# Recognition of a Lactococcus DUF771 domain by a nanobody

A surface built largely from loops presents a binder with a mixed chemical problem. Exposed backbone needs hydrogen-bond partners, aromatic and aliphatic side chains invite nonpolar cover, and the charges among them must be accommodated. The target here, a DUF771 domain-containing protein from Lactococcus, offered such a surface to a nanobody (VHH).

Target sequence: MVQNINVNLAIPIPDDMIVIKKTEFEELKQNEIKGQWVGMPDFVKHTGRSDVWLKAHVLNNINLRDRLDIENGGWVFYPRKGDKWLFKLSGLKDFVENEFSNYVGGSK

Starting nanobody: QVQLQESGGGLVQAGGSLRLSCAASGITSRIDLLAWYRQTPGKQRERIAIITANRRAQYVDSVKGRFTISRDDAKNTMYLQMNSLIPEDTAVYYCNLYEDGPIGNRQFWGRGTQVTVSS

Predicted complex (target, then binder):
């Protein structure tokens, strides 16, 4: 929560700065996330669960795997020999915010 | 209708280098993933390199350290720099593109370019 103090003053904007709406700033941040791909350490970081747990309960979950696979329009690049896991950051964040709690009992 | 065209293949002696290009046309959305595959007769098509929109690249062990994948999104073009070539690298090389479109990801393939490495 932000407290407001009413102040009447003029603040010059430096040449290397701009003033934008908070909603526009959040939109620009979301557009920056588009096209970003991250690895397993980032998935662990966003969920607080180990890579072993995430593989067993999310990535290789029979009810999820087909939908998550990028070959079917999802956000997970399932590795083959020599590959590392890759996750589209936008899909990962959306999953963590809107679905992940359903797989850990909904407490978070 | 996205179309992919590979170029830069050919005959090269072992130890030599080639640079493959893959030009994409008909792109209407953001190019997401780009990959190079190769196929030898009688074997399944093998992904050898992949590069993400944020320039993260990974390679299979057989080409790691010798091949470099790159992308130029301004030209909608992907490259594969192939150094220290060996006869086992002889194959048809295909480019693969995932486009992040309004109704989900769409996958596209090139027609392939032959690379032949002589001993």
């Amino acid at each position: 929560m932000v407290q407001n103090i009413n102040v009447n003053l003029a603040i010059p904007i430096p040449d290397d700065m701009i003033v934008i709406k908070k909603t526009e700033f959040e939109e620009l941040k979301q557009n920056e996330i588009k096209g970003q791909w991250v690895g397993m350490p980032d998935f662990v970081k966003h969920t607080g669960r180990s890579d072993v747990w995430l593989k067993a309960h999310v990535l290789n979950n029979i009810n999820l795997r087909d939908r998550l696979d990028i070959e079917n329009g999802g956000w997970v690049f399932y590795p083959r020999k020599g590959d590392k896991w890759l996750f589209k950051l936008s899909g990962l964040k959306d999953f963590v915010e809107n679905e992940f709690s359903n797989y850990v009992g909904g407490s978070k | 209708q996205v179309q992919l065209q590979e170029s830069g293949g050919g005959l090269v002696q072992a130890g030599g280098s080639l640079r493959l290009s893959c030009a994409a046309s008909g792109i209407t959305s953001r190019i997401d993933l780009l990959a190079w595959y190769r196929q030898t007769p009688g074997k399944q098509r093998e992904r050898i390199a992949i590069i993400t929109a944020n320039r993260r690249a990974q390679y299979v062990d057989s080409v790691k350290g010798r091949f470099t994948i790159s992308r130029d999104d301004a030209k909608n073009t992907m490259y594969l720099q192939m150094n220290s070539l060996i006869p086992e690298d002889t194959a048809v090389y295909y480019c693969n593109l995932y486009e992040d479109g309004p109704i989900g990801n769409r996958q596209f393939w090139g027609r392939g370019t032959q690379v032949t490495v002589s001993s």

All structures and outcomes were computed from models, and none was measured in an assay. Numbering runs sequentially along each chain, rather than by an antibody convention.

In the starting model, the binder's Asp32, Leu33 and Thr52 gathered around target Trp37, while Asn54 and Arg56 bonded to its backbone. The binder's Asp32 and Asp100 formed salt bridges with target Lys88, and its framework Arg47 paired with target Asp83. Every mutation was made in the binder, and each variant was compared with the parent sequence, the best design up to that point.

## 1. Positions 30, 54 and 56

The first variant had leucine in place of Arg30, aspartate in place of Asn54 and isoleucine in place of Arg56. Set against the parent sequence, it was predicted to be an equivalent binder and was not retained. In CDR1, Leu30 still lay against target Lys34. In CDR2, Asp54 kept the bond to the target's Trp37 backbone but lost the backbone pairing with Gly35. Ile56 traded arginine's hydrogen bond and Val38 contact for packing on target Trp37 and Leu86. Gains and losses may have cancelled.

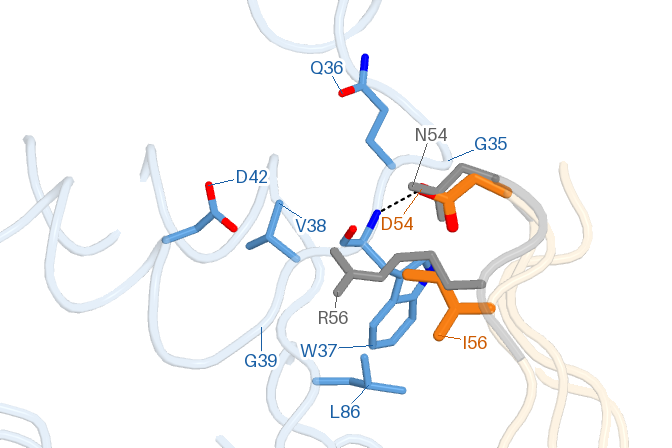
Aspartate in place of Asn54 and isoleucine in place of Arg56 near target Gly35, Trp37 and Leu86, with old side chains gray, new ones orange and target residues blue. Only one of the repeated predictions is pictured each time, with dashes for its possible hydrogen bonds; the discussion ignores those that don't recur across predictions.

## 2. Position 54

With tyrosine in place of Asn54, the nanobody was expected to come out far behind the parent sequence if tested. Asparagine had fitted against target Gly35, Gln36 and Trp37, bonding to their backbone. The variant could not be placed reliably, which suggested that this stretch had little room for a ring.

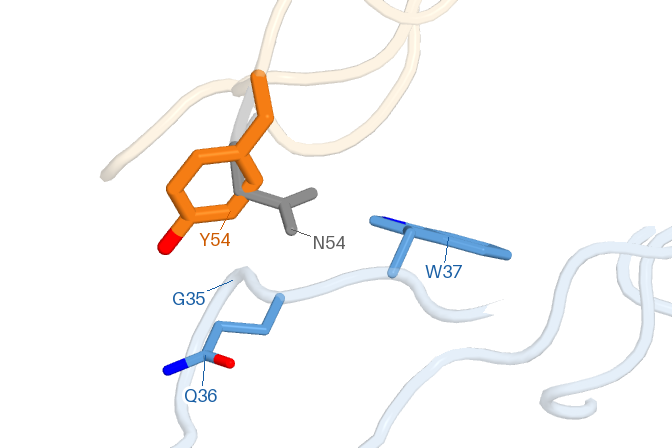
Tyrosine in place of Asn54, beside target Gly35, Gln36 and Trp37.

## 3. Positions 50, 54 and 58

Given phenylalanine in place of Ile50, serine in place of Asn54 and phenylalanine in place of Gln58, the variant was expected to fall short of the parent sequence. These CDR2 residues had engaged, respectively, target Phe77, the Gly35–Trp37 stretch and Lys84. No dependable binding geometry emerged, and added bulk could not be separated from altered hydrogen bonding as the cause.

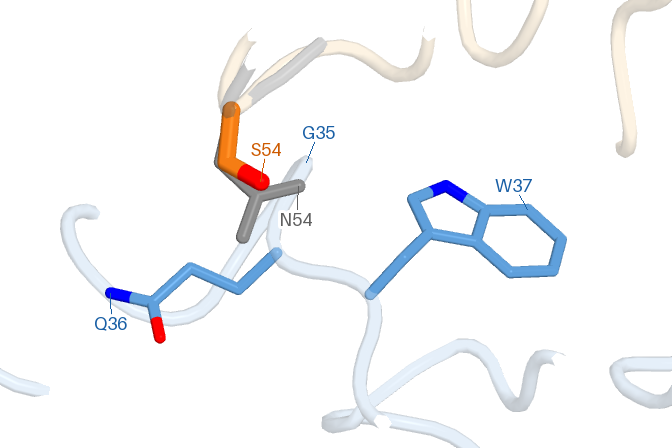
Serine in place of Asn54 near target Gly35, Gln36 and Trp37, with the variant laid onto the earlier pose.

## 4. Position 56

Introduced alone, tryptophan in place of Arg56 was a predicted setback for binding. Arginine had reached the target's Trp37 backbone and Val38, whereas the indole rested on target Lys84 and Leu86. It was perhaps too large to settle against Trp37 as isoleucine had.

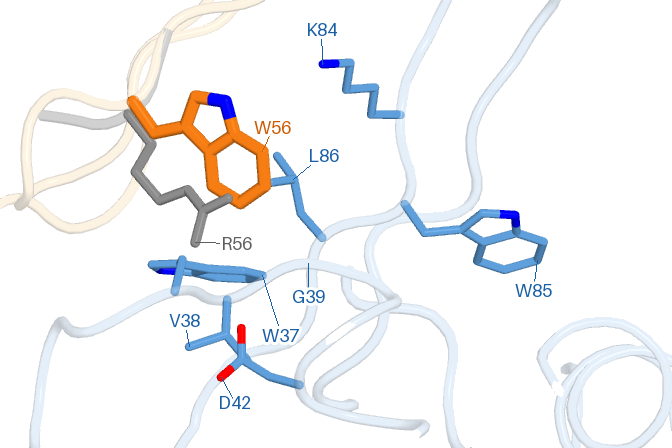
Tryptophan in place of Arg56, among target Trp37, Val38, Lys84 and Leu86.

## 5. Positions 33 and 56

With tyrosine in place of Leu33 and valine in place of Arg56, modelled binding underperformed that of the parent sequence. Both original residues had contacted target Trp37, from CDR1 and CDR2 respectively, and the variant's orientation was uncertain. Tyrosine may have crowded the indole, though valine could also have contributed.

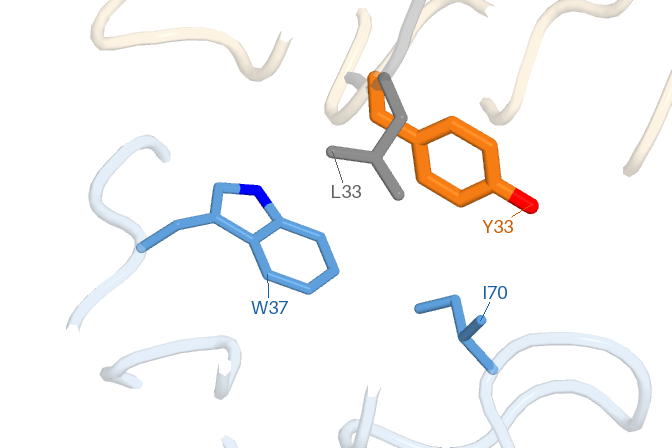
Tyrosine in place of Leu33, near target Trp37 and Ile70.

## 6. Positions 33 and 59

The variant with glycine in place of Leu33 and arginine in place of Tyr59 was predicted to be a far weaker binder, and it lacked a well-defined pose. Glycine removed a side chain that had covered target Trp37, while Tyr59 in CDR2 had only grazed target Gly82. Lost nonpolar cover was a plausible cause, but was not isolated.

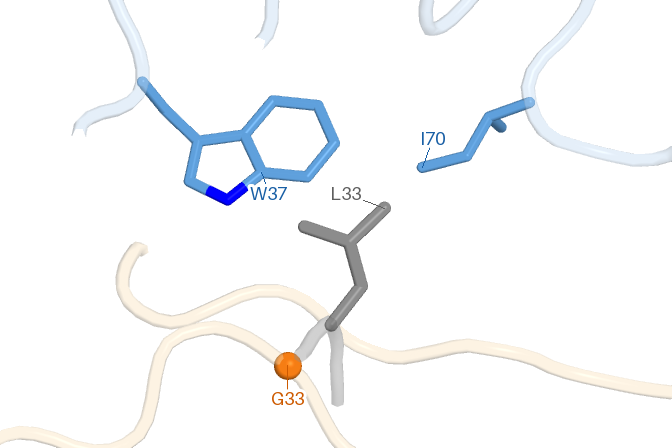
Glycine in place of Leu33, near target Trp37 and Ile70.

## 7. Positions 52 and 58

Leucine in place of Thr52, with arginine in place of Gln58, was expected to leave the nanobody well behind the parent sequence. Threonine had packed against target Trp37, and glutamine had bonded to the backbone of target Lys84. The model could not settle on a complex. Crowding at the indole and a positive charge beside the lysine were both possible reasons.

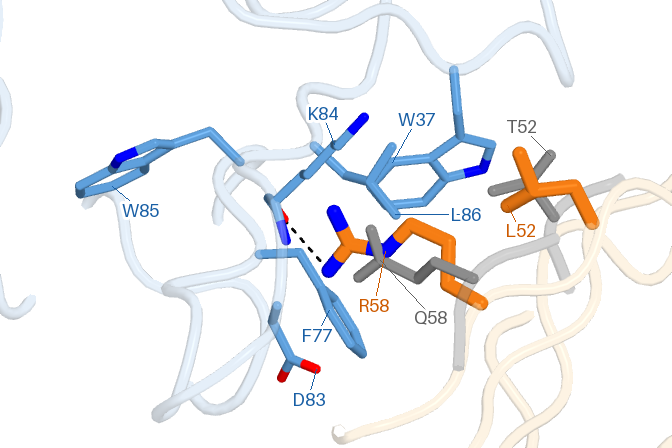
Leucine in place of Thr52 and arginine in place of Gln58, near target Trp37, Asp83 and Lys84.

## 8. Positions 30 and 103

Given isoleucine in place of Arg30 and proline in place of Ile103, the variant was expected to surpass the parent sequence, and it became the new parent. Ile30 kept the contact with target Lys34 without placing a like charge beside it. Position 103, in CDR3, had no persistent partner before or after, although proline may have stiffened the loop. The binder's Asp32 gained packing on target Lys88, while Arg56 lost its bond to Trp37. Neither mutation could be credited alone.

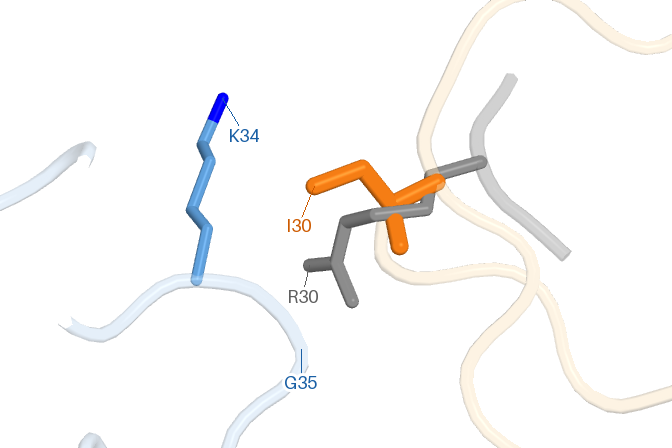
Isoleucine in place of Arg30, beside target Lys34 and Gly35.

## 9. Position 98

Introduced into CDR3, phenylalanine in place of Tyr98 was a predicted improvement and was carried forward. Both rings lay against target Ile70 and Glu71, so the contacts did not explain the gain. The hydroxyl may have been costly to bury without a partner.

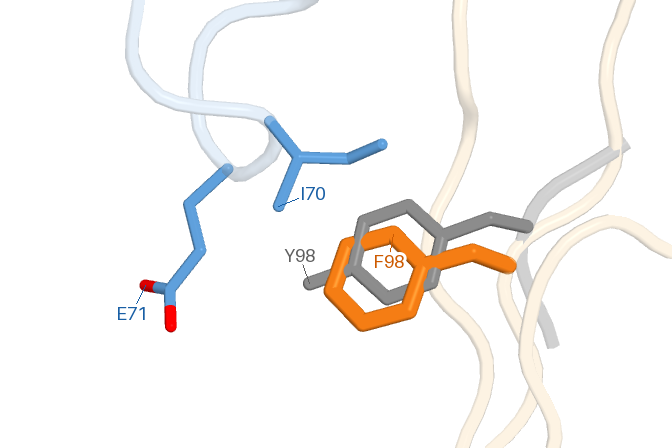
Phenylalanine in place of Tyr98, against target Ile70 and Glu71.

## 10. Positions 53 and 100

With tyrosine in place of Ala53 and tryptophan in place of Asp100, predicted binding fell far below that of the parent sequence. Tyr53 still touched target Gly35, but neighbouring Asn54 lost its backbone pairing there, and the binder's Arg56 left target Trp37. In CDR3, Trp100 merely packed on target Lys88, where aspartate had formed a salt bridge. Both the lost charge pair and the disturbed CDR2 probably mattered.

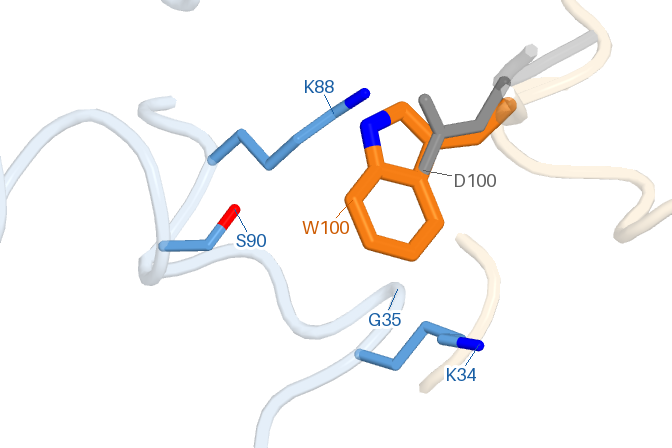
Tryptophan in place of Asp100, near target Lys34 and Lys88.

## 11. Position 33

The variant with phenylalanine in place of Leu33 was computed to be a weaker binder than the parent sequence. The ring kept target Trp37 but exchanged Ile70 for Phe77. The binder's Asp32 now bonded to Trp37 through backbone instead of side chain, and Thr52 lost target Leu86. Leucine's size and shape apparently suited this space better.

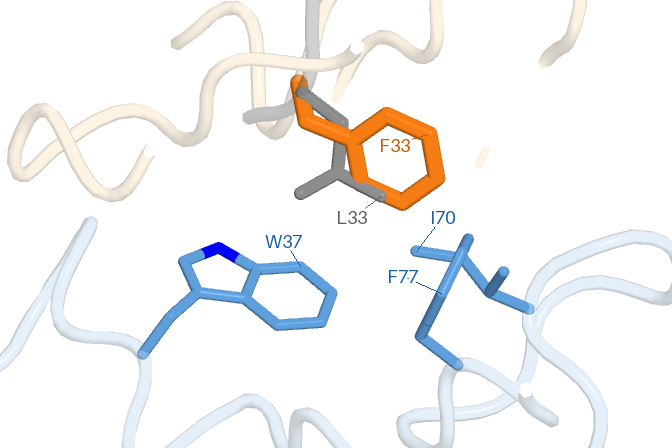
Phenylalanine in place of Leu33, among target Trp37, Ile70 and Phe77.

## 12. Position 105

Serine in place of Asn105 was expected to put the nanobody ahead of the parent sequence, and it was retained. Like asparagine, this CDR3 serine touched target Ile70 and hydrogen-bonded to Lys88. The binder's Leu33 also gained contact with target Phe77, so the shorter side chain may have allowed a closer fit.

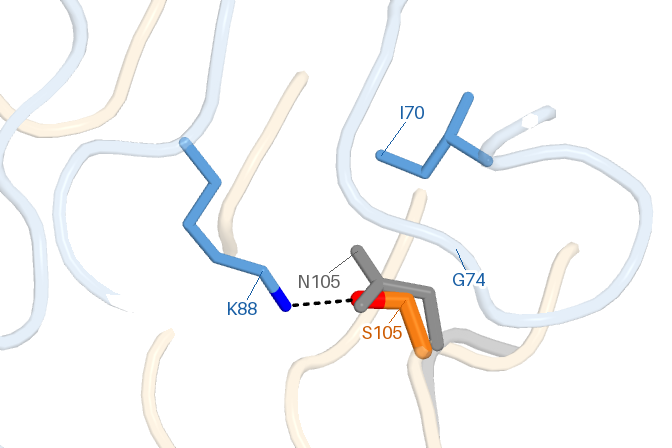
Serine in place of Asn105, near target Ile70, Gly74 and Lys88.

## 13. Positions 50, 52 and 54

Given leucine in place of Ile50, methionine in place of Thr52 and tyrosine in place of Asn54, the variant was expected to fall far short of the parent sequence. The original residues had spanned target Phe77, Leu86 and Gly35–Trp37, and no trustworthy arrangement replaced those contacts. Tyr54 alone had produced a similar prediction, so little could be inferred about the other mutations.

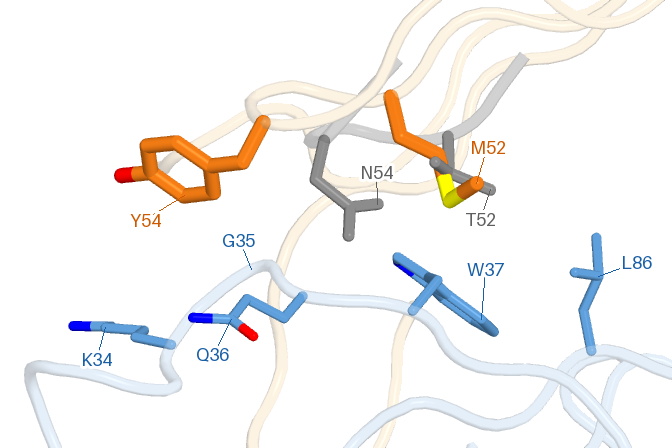
Methionine in place of Thr52 and tyrosine in place of Asn54, near target Gly35, Gln36, Trp37 and Leu86.

## 14. Position 102

Introduced into CDR3, glycine in place of Pro102 was a predicted setback. Proline had made no lasting contact, whereas the glycine backbone bonded to target Lys88 and Ser90. The binder's Gly104 also reached Lys88, and Arg47 paired with target Glu71. However, Ser105 lost its bond to Lys88, and Leu33 left target Phe77. These losses, or greater loop flexibility, may have outweighed the new bonds in this background.

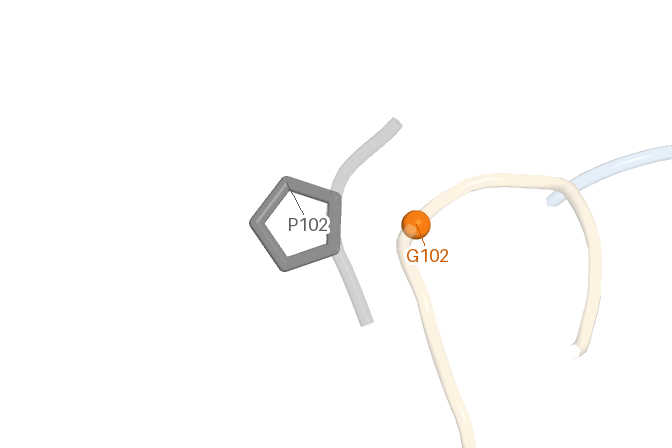
Glycine in place of Pro102, with the old binder laid onto the new pose and no target residue close enough to draw.

## 15. Positions 52, 58 and 98

With alanine in place of Thr52, leucine in place of Gln58 and leucine in place of Phe98, modelled binding greatly underperformed that of the parent sequence. Ala52 only brushed target Trp37, Leu58 lost the bond to target Lys84, and Leu98 left target Ile70 and Glu71 for Trp37. The nanobody shifted, giving up CDR1 contacts and gaining framework ones, presumably because several supports had been removed together.

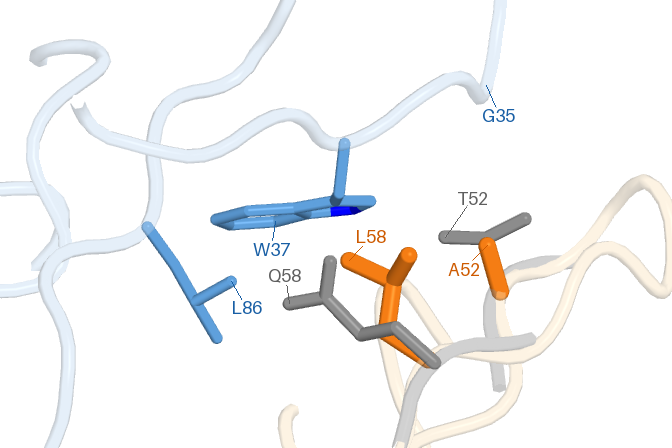
Alanine in place of Thr52 and leucine in place of Gln58 near target Gly35, Trp37 and Leu86, with the old binder laid onto the new pose.

## 16. Positions 56, 101 and 102

The variant with isoleucine in place of Arg56, valine in place of Gly101 and glycine in place of Pro102 was predicted to be a stronger binder and became the parent sequence. Ile56 covered target Trp37 and Leu86, where arginine had touched Trp37 and Val38. Val101 lightly touched target Lys88, to which the Gly102 and Gly104 backbones bonded, although the binder's Leu33, Thr52 and Asn54 lost some contacts. Since Gly102 alone had been unfavourable, the gain presumably depended on its companions, with Ile56 supplying packing or Val101 restraining the loop.

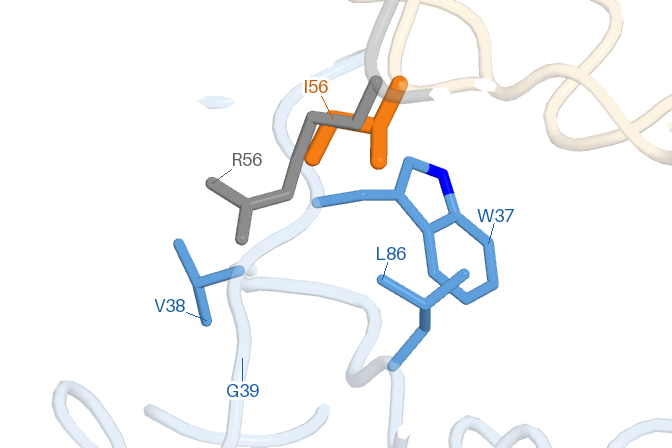
Isoleucine in place of Arg56, near target Trp37, Val38 and Leu86.

## 17. Position 103

Histidine in place of Pro103 was expected to come out level with the parent sequence and was not adopted. Proline had skimmed the target around Ser90, Gly91 and Asp94. Histidine bonded to the Ser90 backbone and packed on the other two helical residues, contacts that perhaps only repaid the loss of proline's rigidity.

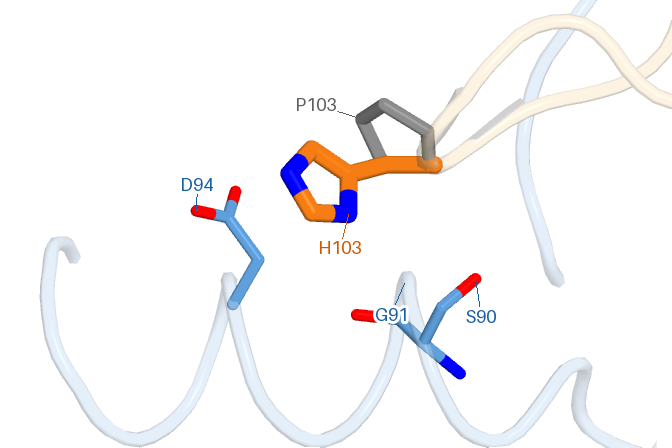
Histidine in place of Pro103, beside target Ser90, Gly91 and Asp94.

## 18. Position 98

Given histidine in place of Phe98, the variant was expected to equal the parent sequence, which was kept. The imidazole held target Ile70 but not Glu71, and the binder's Ser105 lost contact with target Ile70 and Gly74. A smaller, more polar ring thus appeared acceptable here.

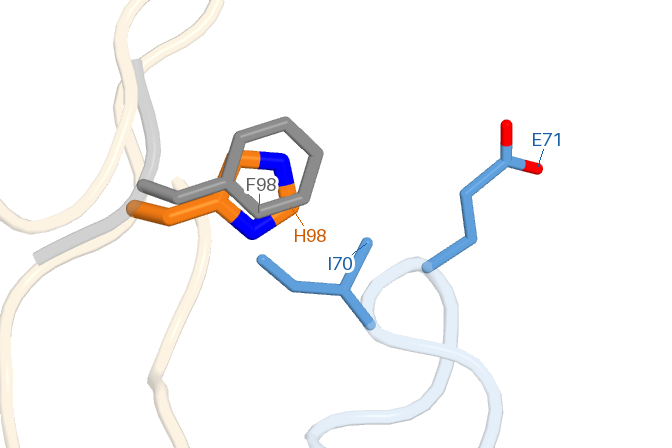
Histidine in place of Phe98, near target Ile70 and Glu71.

## What the site favoured

The best design was variant 16, which carried Ile30, Ile56, Phe98, Val101, Gly102, Pro103 and Ser105. It was predicted to bind far better than the starting nanobody, with a confidently modelled interface.

Final nanobody: QVQLQESGGGLVQAGGSLRLSCAASGITSIIDLLAWYRQTPGKQRERIAIITANRIAQYVDSVKGRFTISRDDAKNTMYLQMNSLIPEDTAVYYCNLFEDVGPGSRQFWGRGTQVTVSS

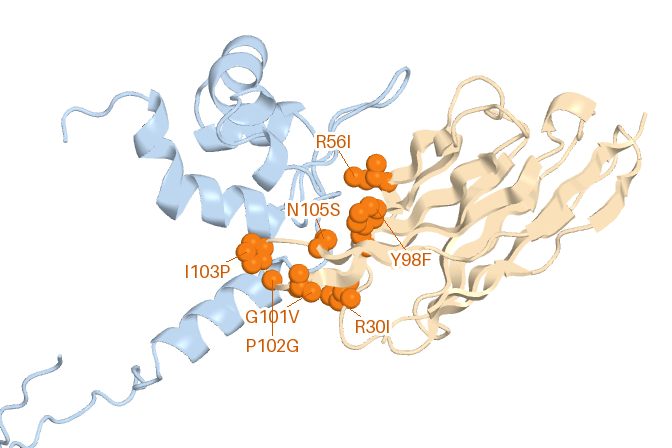
The final complex, with the target pale blue, the binder pale orange and side chains that differ from the start as orange spheres.

The predictions favoured moderately sized side chains around target Trp37, namely the binder's Leu33, Thr52 and Ile56, with Ile50 on target Phe77. Along the target's exposed backbone, they favoured keeping compact Ala53 and the hydrogen-bonding Asn54 and Gln58. Near target Lys34 and Lys88, the preferred combination was uncharged Ile30, acidic Asp32 and Asp100, and CDR3 backbone available for bonding. Beside target Ile70, they favoured phenylalanine or histidine at binder position 98 and a small serine at 105.

The clearest thing to avoid was aromatic bulk at binder positions 33, 54 and 56, each unfavourable in the models as a single mutation. Variants that altered Thr52, Gln58 or Asp100 also fared poorly, though always alongside other changes. Extra hydrogen bonds did not by themselves improve predicted binding, and glycine at 102 was favoured only together with Ile56 and Val101.